# Nanobody design against Mediator subunit 11

The target is Mediator of RNA polymerase II transcription subunit 11, from Heteroscleromorpha.

Target sequence: MSSTGVERIEKLQKIEQEIGMLLSHAADAIGELSKPNPAQEMVEYKTKDFLKSLETIEQDLSEQIVYLSRVSTTHTHEGSNYGAEKDFELLQLQTALAKKRLNH

Starting nanobody, numbered sequentially along the chain: QVQLVESGGGLVQAGDSLRLSCAASGRTFSDYAMAWFRQAPGKEREFVAAITSDGGSTYYADSVRGRFTISKDNAKNTVNLRMNSLKSEDTAIYYCAASKFESPDFIIKNPENFYWGQGTQVTVSS

Backbone model:
Amino acid sequence: MSSTGVERIEKLQKIEQEIGMLLSHAADAIGELSKPNPAQEMVEYKTKDFLKSLETIEQDLSEQIVYLSRVSTTHTHEGSNYGAEKDFELLQLQTALAKKRLNH
Amino acid sequence: QVQLVESGGGLVQAGDSLRLSCAASGRTFSDYAMAWFRQAPGKEREFVAAITSDGGSTYYADSVRGRFTISKDNAKNTVNLRMNSLKSEDTAIYYCAASKFESPDFIIKNPENFYWGQGTQVTVSS
């Protein structure tokens, strides 16, 4: 399996773990609400954690969708995709190095 | 990512006070809930104290409630643990931890998802 394929699987496994955490946060919130005297502060923290977990999943999944859209578009475009991803990464790195030098 | 460095450990006598500090570097420290854990020789790591990301709520293990105080300084990117009335049972390596999640039940039950410091030794002689 290529190093790019391994990285892809690892990122998807991370998202799977994040979904498991989302379900744990939901279960915790429901558990508190099911108590005879639910603590409002506890419900609020558990709900905040659920929403934060959902935001993380949304961000990570969106990154995968963007990647797949770029790879799919690049892969269907004849003769252009082999360098495009590398060129973009190099531009980002060059931009970061330029910013570092200007700030010093 | 968040990098955490504990300091302030040492050897003290029972009844003494000690202040541990944890300095954080990296992305938005103010977004993290902070916690202290400890591990005594031959025992599993146990929860000590936690503080929410905004510093508004604190939580303590029963064994330290009333003796230890956790505080967070988002301007200095530090979290502190003030330990009063130390006992020999408090002897342990103390670890600072950072979590994106706030609820104490989650923090206590799911320590594997935290960023961890390397620990600082606290030894309380009788």

All structures and binding outcomes described here are computed predictions rather than measurements.

## Variant 1

How does the starting nanobody respond to Thr58 to Ser in CDR2 and Phe106 to Tyr in CDR3?

Result: It is predicted to bind better, and this variant becomes the incumbent, the design on which further changes are made. The starting nanobody cannot be placed reliably on the target. Now Tyr106 rests against target Met21 and His25, while Ser58 only grazes target Tyr45. The contacts suggest a larger role for Tyr106, but neither change is tested alone.

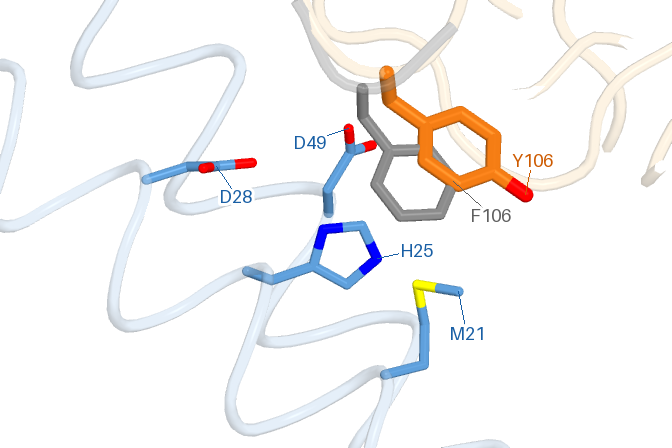
Phe106 to Tyr, with the old side chain gray, the new one orange, and target Met21, His25, Asp28 and Asp49 blue. In every panel, a dashed line is a polar contact in that particular model; only those that persist from model to model count as bonds in the text.

## Variant 2

What does Ser57 to Met do in the binder's CDR2?

Result: The variant scores about level with the incumbent, so Ser57 stays. Either side chain lies against target Tyr45. Binder residues 52 to 54 gain hydrogen bonds to target Tyr45 and Lys48, but binder Tyr59, Phe101 and Ser103 lose some packing. These gains and losses may cancel.

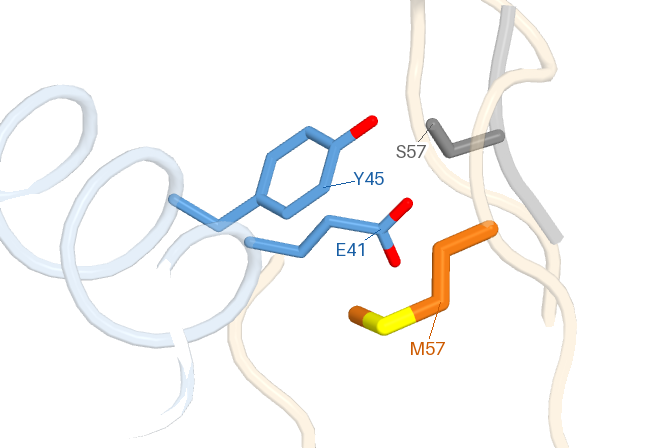
Ser57 to Met beside target Glu41 and Tyr45.

## Variant 3

What follows from Ser53 to Asp in the binder's CDR2?

Result: The predicted effect is positive, and Asp53 is kept. The serine has no lasting contact, whereas the aspartate forms salt bridges with target Lys48 and Lys52. These lysines sit a helical turn apart, so one carboxylate can engage both, which probably explains the gain. Binder Ser57 also acquires a hydrogen bond to target Tyr45.

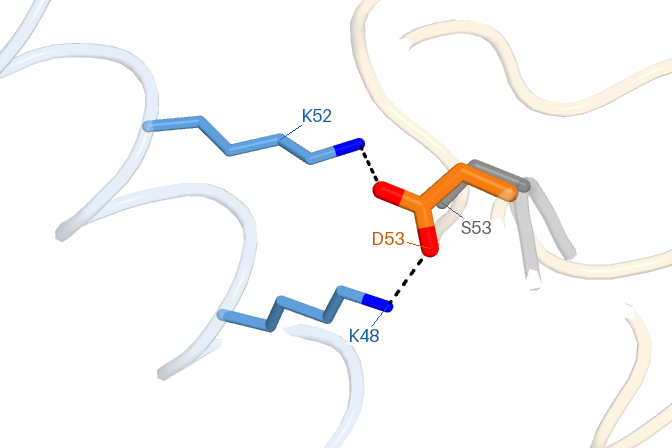
Ser53 to Asp with target Lys48 and Lys52.

## Variant 4

How does the binder fare with Ser103 to Lys and Asp105 to Lys in CDR3?

Result: It scores far below the incumbent, and no dependable pose emerges. In the incumbent, Ser103 fits against target Tyr45 and Lys46 and hydrogen-bonds to target Asp49, while Asp105 pairs with Lys46. Crowding at 103 and charge repulsion at 105 are both plausible causes.

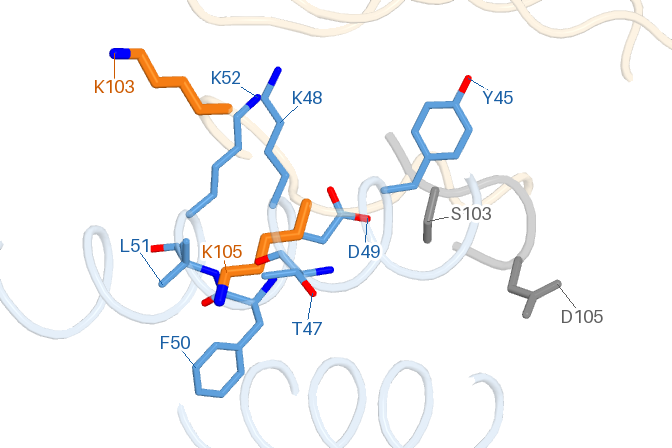
Ser103 to Lys and Asp105 to Lys, overlaid on the incumbent's pose near target Tyr45, Lys48, Asp49 and Lys52.

## Variant 5

What is the effect of Tyr106 to Asn in the binder's CDR3?

Result: The predicted effect is strongly negative, so Tyr106 remains. Its ring covers target Met21 and His25, and with asparagine the binder has no convincing placement. A small polar amide probably cannot replace that broad aromatic surface.

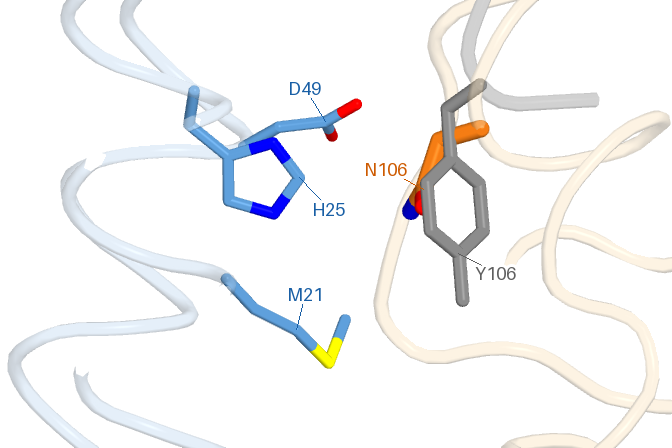
Tyr106 to Asn near target Met21, His25 and Asp49.

## Variant 6

What happens when the binder takes Asp31 to Glu in CDR1, plus Lys100 to Ser and Asp105 to Tyr in CDR3?

Result: It is predicted to bind far worse, and its position becomes uncertain. In the incumbent, Asp31 and Lys100 make backbone hydrogen bonds with target Lys52, Lys100 also bonds to target Thr56, and Asp105 forms a salt bridge with target Lys46. Tyrosine cannot preserve that charge pair, although any of the three changes may contribute.

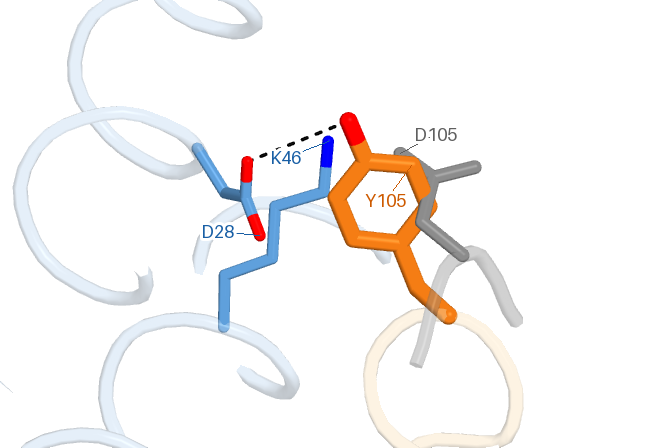
Asp105 to Tyr with target Asp28 and Lys46.

## Variant 7

How does Glu102 to Asp in the binder's CDR3 compare with the incumbent?

Result: It scores below the incumbent and is dropped. Asp102 keeps the salt bridge to target Lys48 and adds one to Lys52, but sits near the negative charge of target Asp49. Elsewhere, binder Ser103 gains a hydrogen bond to target Lys46, Ser57 loses its bond to target Tyr45, and Tyr106 leaves target His25. The shorter acid may shift the interface at a net cost.

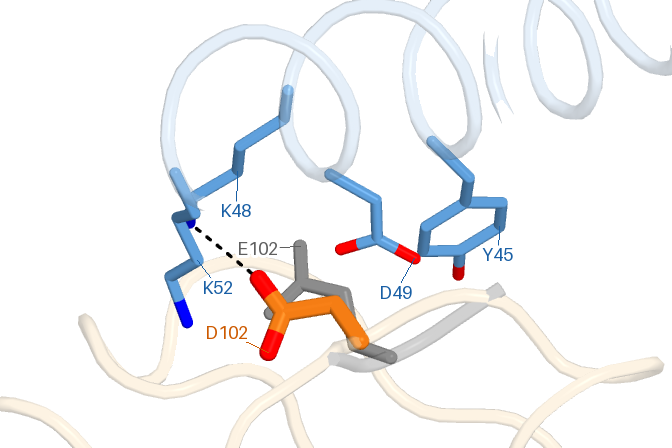
Glu102 to Asp among target Tyr45, Lys48, Asp49 and Lys52.

## Variant 8

What comes of Lys100 to Phe, Ser103 to Ala and Glu112 to Gln in the binder's CDR3?

Result: The variant scores above the incumbent, and all three changes carry forward. Phe100 gives up the hydrogen bond to target Thr56 but leans on target Lys52, keeping the backbone bond there. Ala103 retains its packing and its backbone bond to target Asp49, losing the hydroxyl's bond. Position 112 makes no consistent contact either way.

Replacing a positive charge with a ring beside target Lys52 may help, though no change is isolated. Binder Glu102 now lies near target Asp49, so that closeness of like charges can apparently be tolerated.

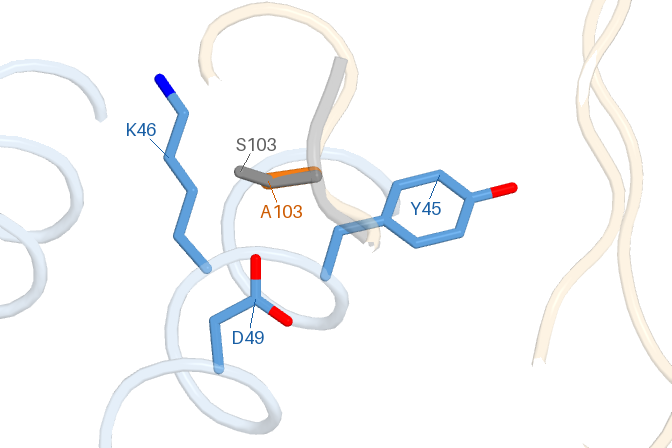
Ser103 to Ala beside target Tyr45, Lys46 and Asp49.

## Variant 9

Where do Ser57 to Phe and Ser58 to Thr in CDR2, with Ala103 to Ser in CDR3, leave the binder?

Result: It is predicted to bind much worse, and the incumbent stands. Phe57 touches target Glu41 and Tyr45 but lacks serine's hydrogen bonds to both. Thr58 loses a faint contact with the same pair, while Ser103 restores a hydrogen bond to target Asp49. Earlier incumbents accommodate Ser103, so position 57 is the likelier cause, though this is unproven.

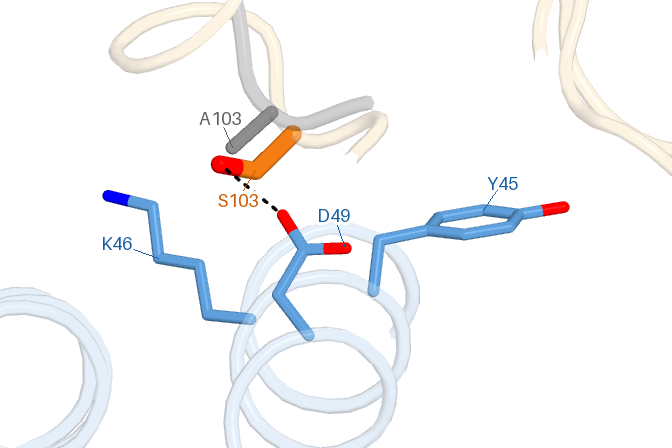
Ala103 to Ser near target Tyr45, Lys46 and Asp49, with the incumbent overlaid on the variant's pose.

## Variant 10

What do Asp53 to Ser and Ser58 to Thr do together in the binder's CDR2?

Result: The predicted effect is negative, and neither is kept. Binder Ser53 merely brushes target Lys48 and Lys52, where aspartate makes salt bridges. Thr58 and binder Tyr59 lose touch with target Tyr45, although binder Glu102 gains a bridge to target Lys52. This agrees with the benefit of Asp53 in variant 3, but Thr58 may share responsibility.

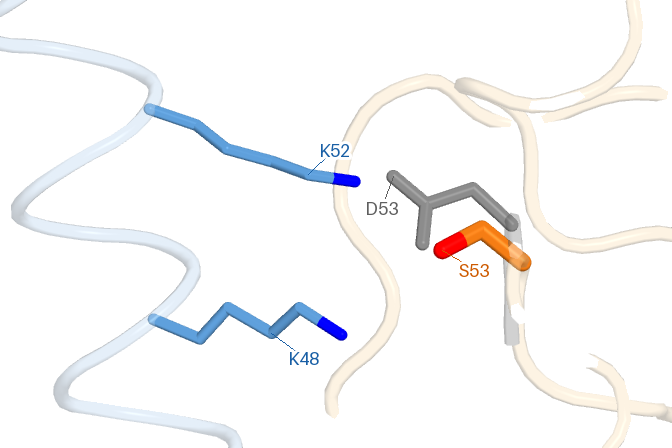
Asp53 to Ser with target Lys48 and Lys52.

## Variant 11

How does the binder respond to Asp105 to Glu and Tyr106 to Gln in CDR3?

Result: It scores far below the incumbent, without a trustworthy pose. Glutamate retains the charge that pairs with target Lys46 but has a longer reach, and glutamine removes the ring from target Met21 and His25. Variant 5 suggests that losing the tyrosine could be enough.

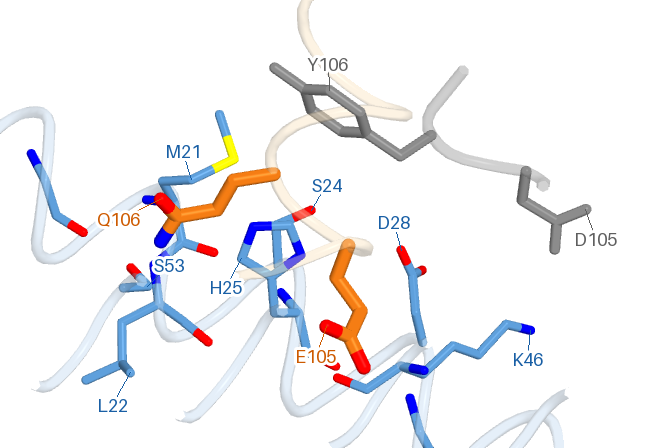
Asp105 to Glu and Tyr106 to Gln, overlaid on the incumbent's pose near target Met21, His25, Asp28 and Lys46.

## Variant 12

What happens to the binder with Ser57 to Met and Tyr59 to Leu in CDR2, plus Phe101 to Thr in CDR3?

Result: The predicted effect is strongly negative, and the complex has no reliable arrangement. In the incumbent, Ser57 and Tyr59 meet target Tyr45, while Phe101 nestles among target Met21, His25, Asp49, Lys52 and Ser53. Met57 alone is roughly neutral in variant 2, which points toward the two lost rings.

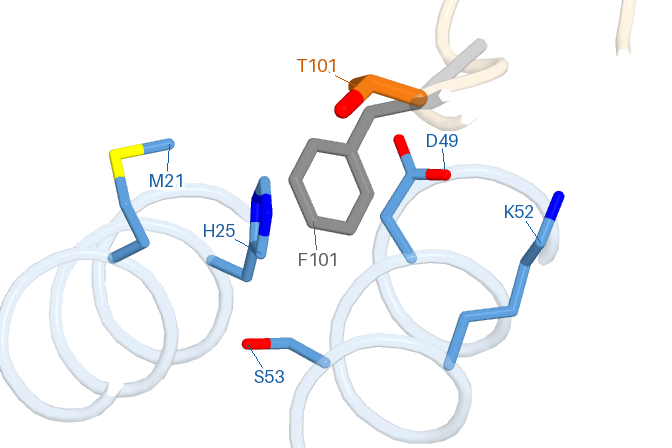
Phe101 to Thr among target Met21, His25, Asp49, Lys52 and Ser53.

## Variant 13

What does Phe101 to Met do by itself in the binder's CDR3?

Result: The variant is predicted to bind far worse, so Phe101 stays. Methionine still reaches target His25, Asp49 and Ser53 but misses Met21 and Lys52, and binder Tyr106 also separates from target Met21. Hydrophobic character alone seems insufficient, perhaps because a flexible chain cannot fill this space as a flat ring does.

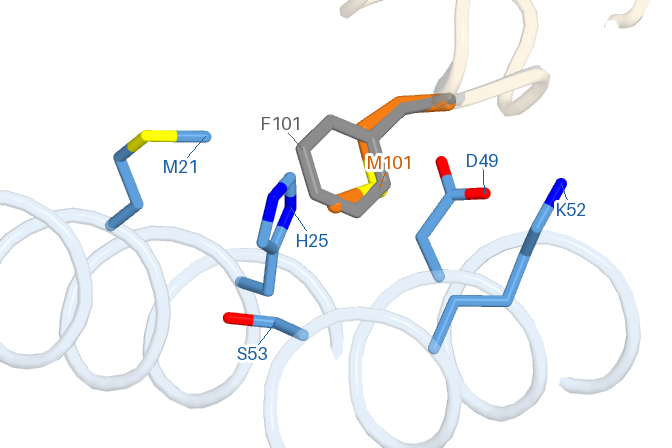
Phe101 to Met with target Met21, His25, Asp49, Lys52 and Ser53.

## Variant 14

How do Ser58 to Trp and Tyr59 to Arg in CDR2, with Glu102 to Arg in CDR3, affect the binder?

Result: It scores far below the incumbent and cannot be positioned with confidence. Arg102 replaces the acidic partner of target Lys48 with a like charge. The other changes add bulk where Ser58 skims target Glu41 and Tyr45, and remove the Tyr59 ring from Tyr45. Repulsion is plausible but cannot be separated from altered packing.

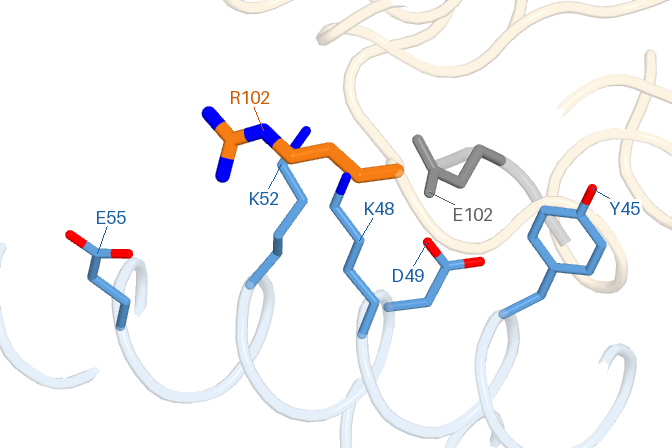
Glu102 to Arg, overlaid on the incumbent's pose near target Tyr45, Lys48, Asp49, Lys52 and Glu55.

## Variant 15

What follows from Tyr59 to Pro in the binder's CDR2 and Tyr106 to Phe in its CDR3?

Result: The predicted effect is large and negative, leaving no credible pose. Proline removes the ring that meets target Tyr45 and may distort the backbone. Phe106 still offers a ring to target Met21 and His25, but the starting nanobody also has Phe106 and an uncertain pose, so the hydroxyl may matter. The contacts do not show why it would.

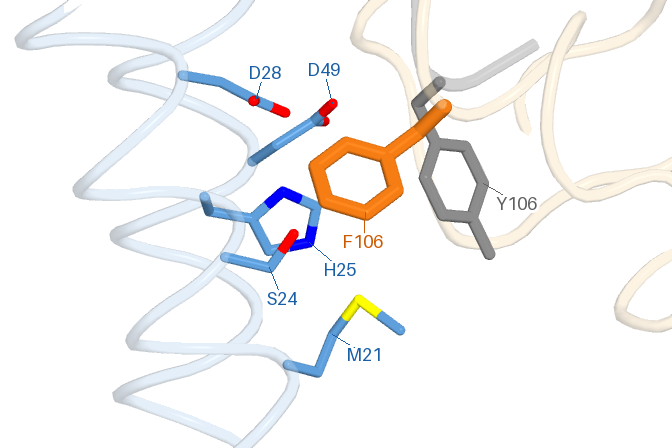
Tyr106 to Phe, overlaid on the incumbent's pose near target Met21, Ser24, His25, Asp28 and Asp49.

## Variant 16

How does the binder fare with Glu102 to Asp and Ala103 to Gln in CDR3?

Result: It is predicted to bind much worse, and its placement is unresolved. Shortening the acid that pairs with target Lys48 is already unfavorable in variant 7. Glutamine may add crowding where Ala103 sits against target Tyr45 and Lys46.

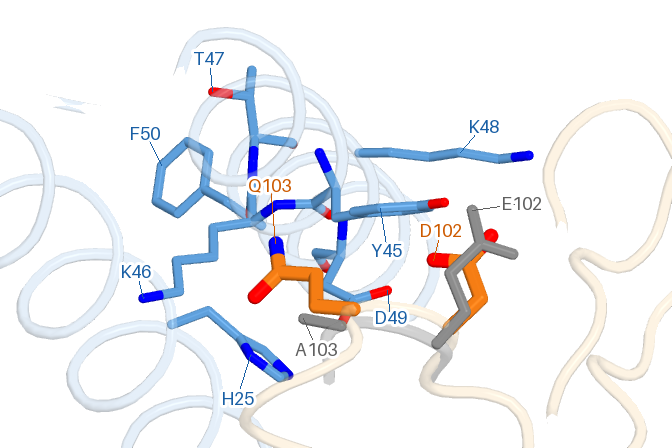
Glu102 to Asp and Ala103 to Gln, overlaid on the incumbent's pose near target Tyr45, Lys46, Lys48 and Asp49.

## Variant 17

What is the effect of Ala103 to Val alone in the binder's CDR3?

Result: The variant scores far below the incumbent, with no well-defined pose. Alanine tucks against target Tyr45 and Lys46 while making a backbone hydrogen bond with target Asp49. Since serine also fits, valine's branched bulk probably exceeds the available room, consistent with the lysine and glutamine variants.

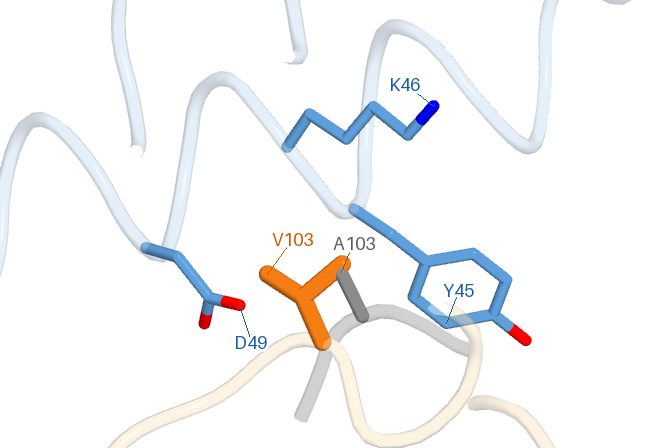
Ala103 to Val, overlaid on the incumbent's pose beside target Tyr45, Lys46 and Asp49.

## The best design

Variant 8 is the best overall and is predicted to bind far better than the start, with moderate confidence in its modelled interface. It carries Ser53 to Asp, Thr58 to Ser, Lys100 to Phe, Ser103 to Ala, Phe106 to Tyr and Glu112 to Gln.

Final sequence: QVQLVESGGGLVQAGDSLRLSCAASGRTFSDYAMAWFRQAPGKEREFVAAITDDGGSSYYADSVRGRFTISKDNAKNTVNLRMNSLKSEDTAIYYCAASFFEAPDYIIKNPQNFYWGQGTQVTVSS

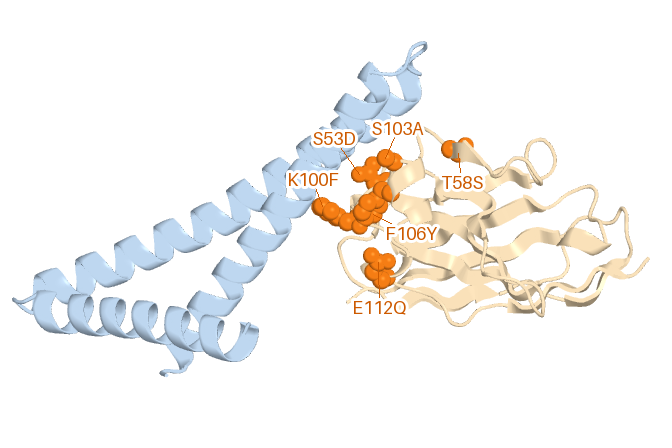
The final complex, with the target pale blue, the binder pale orange, and side chains that differ from the start as orange spheres.

## What this target wants from a binder

The predictions favor aromatic rings against target Met21 and His25, supplied by binder Phe101 and Tyr106. They also favor acids facing the target's lysines: binder Asp53 between Lys48 and Lys52, Glu102 at Lys48, and Asp105 at Lys46, although Asp105 is never changed alone.

Binder position 103 appears to need a small side chain, alanine or serine. Around target Tyr45, the favored arrangement combines hydrogen bonding from binder Ser57 with packing from Thr52, Tyr59 and Pro104. Binder Phe100 appears to suit target Lys52, though its individual contribution is unknown.

The predictions argue against replacing the rings at binder positions 101 and 106, enlarging 103 or shortening Glu102. On the weaker evidence of combined changes, they also discourage positive charges opposite the target's lysines and the loss of binder Tyr59.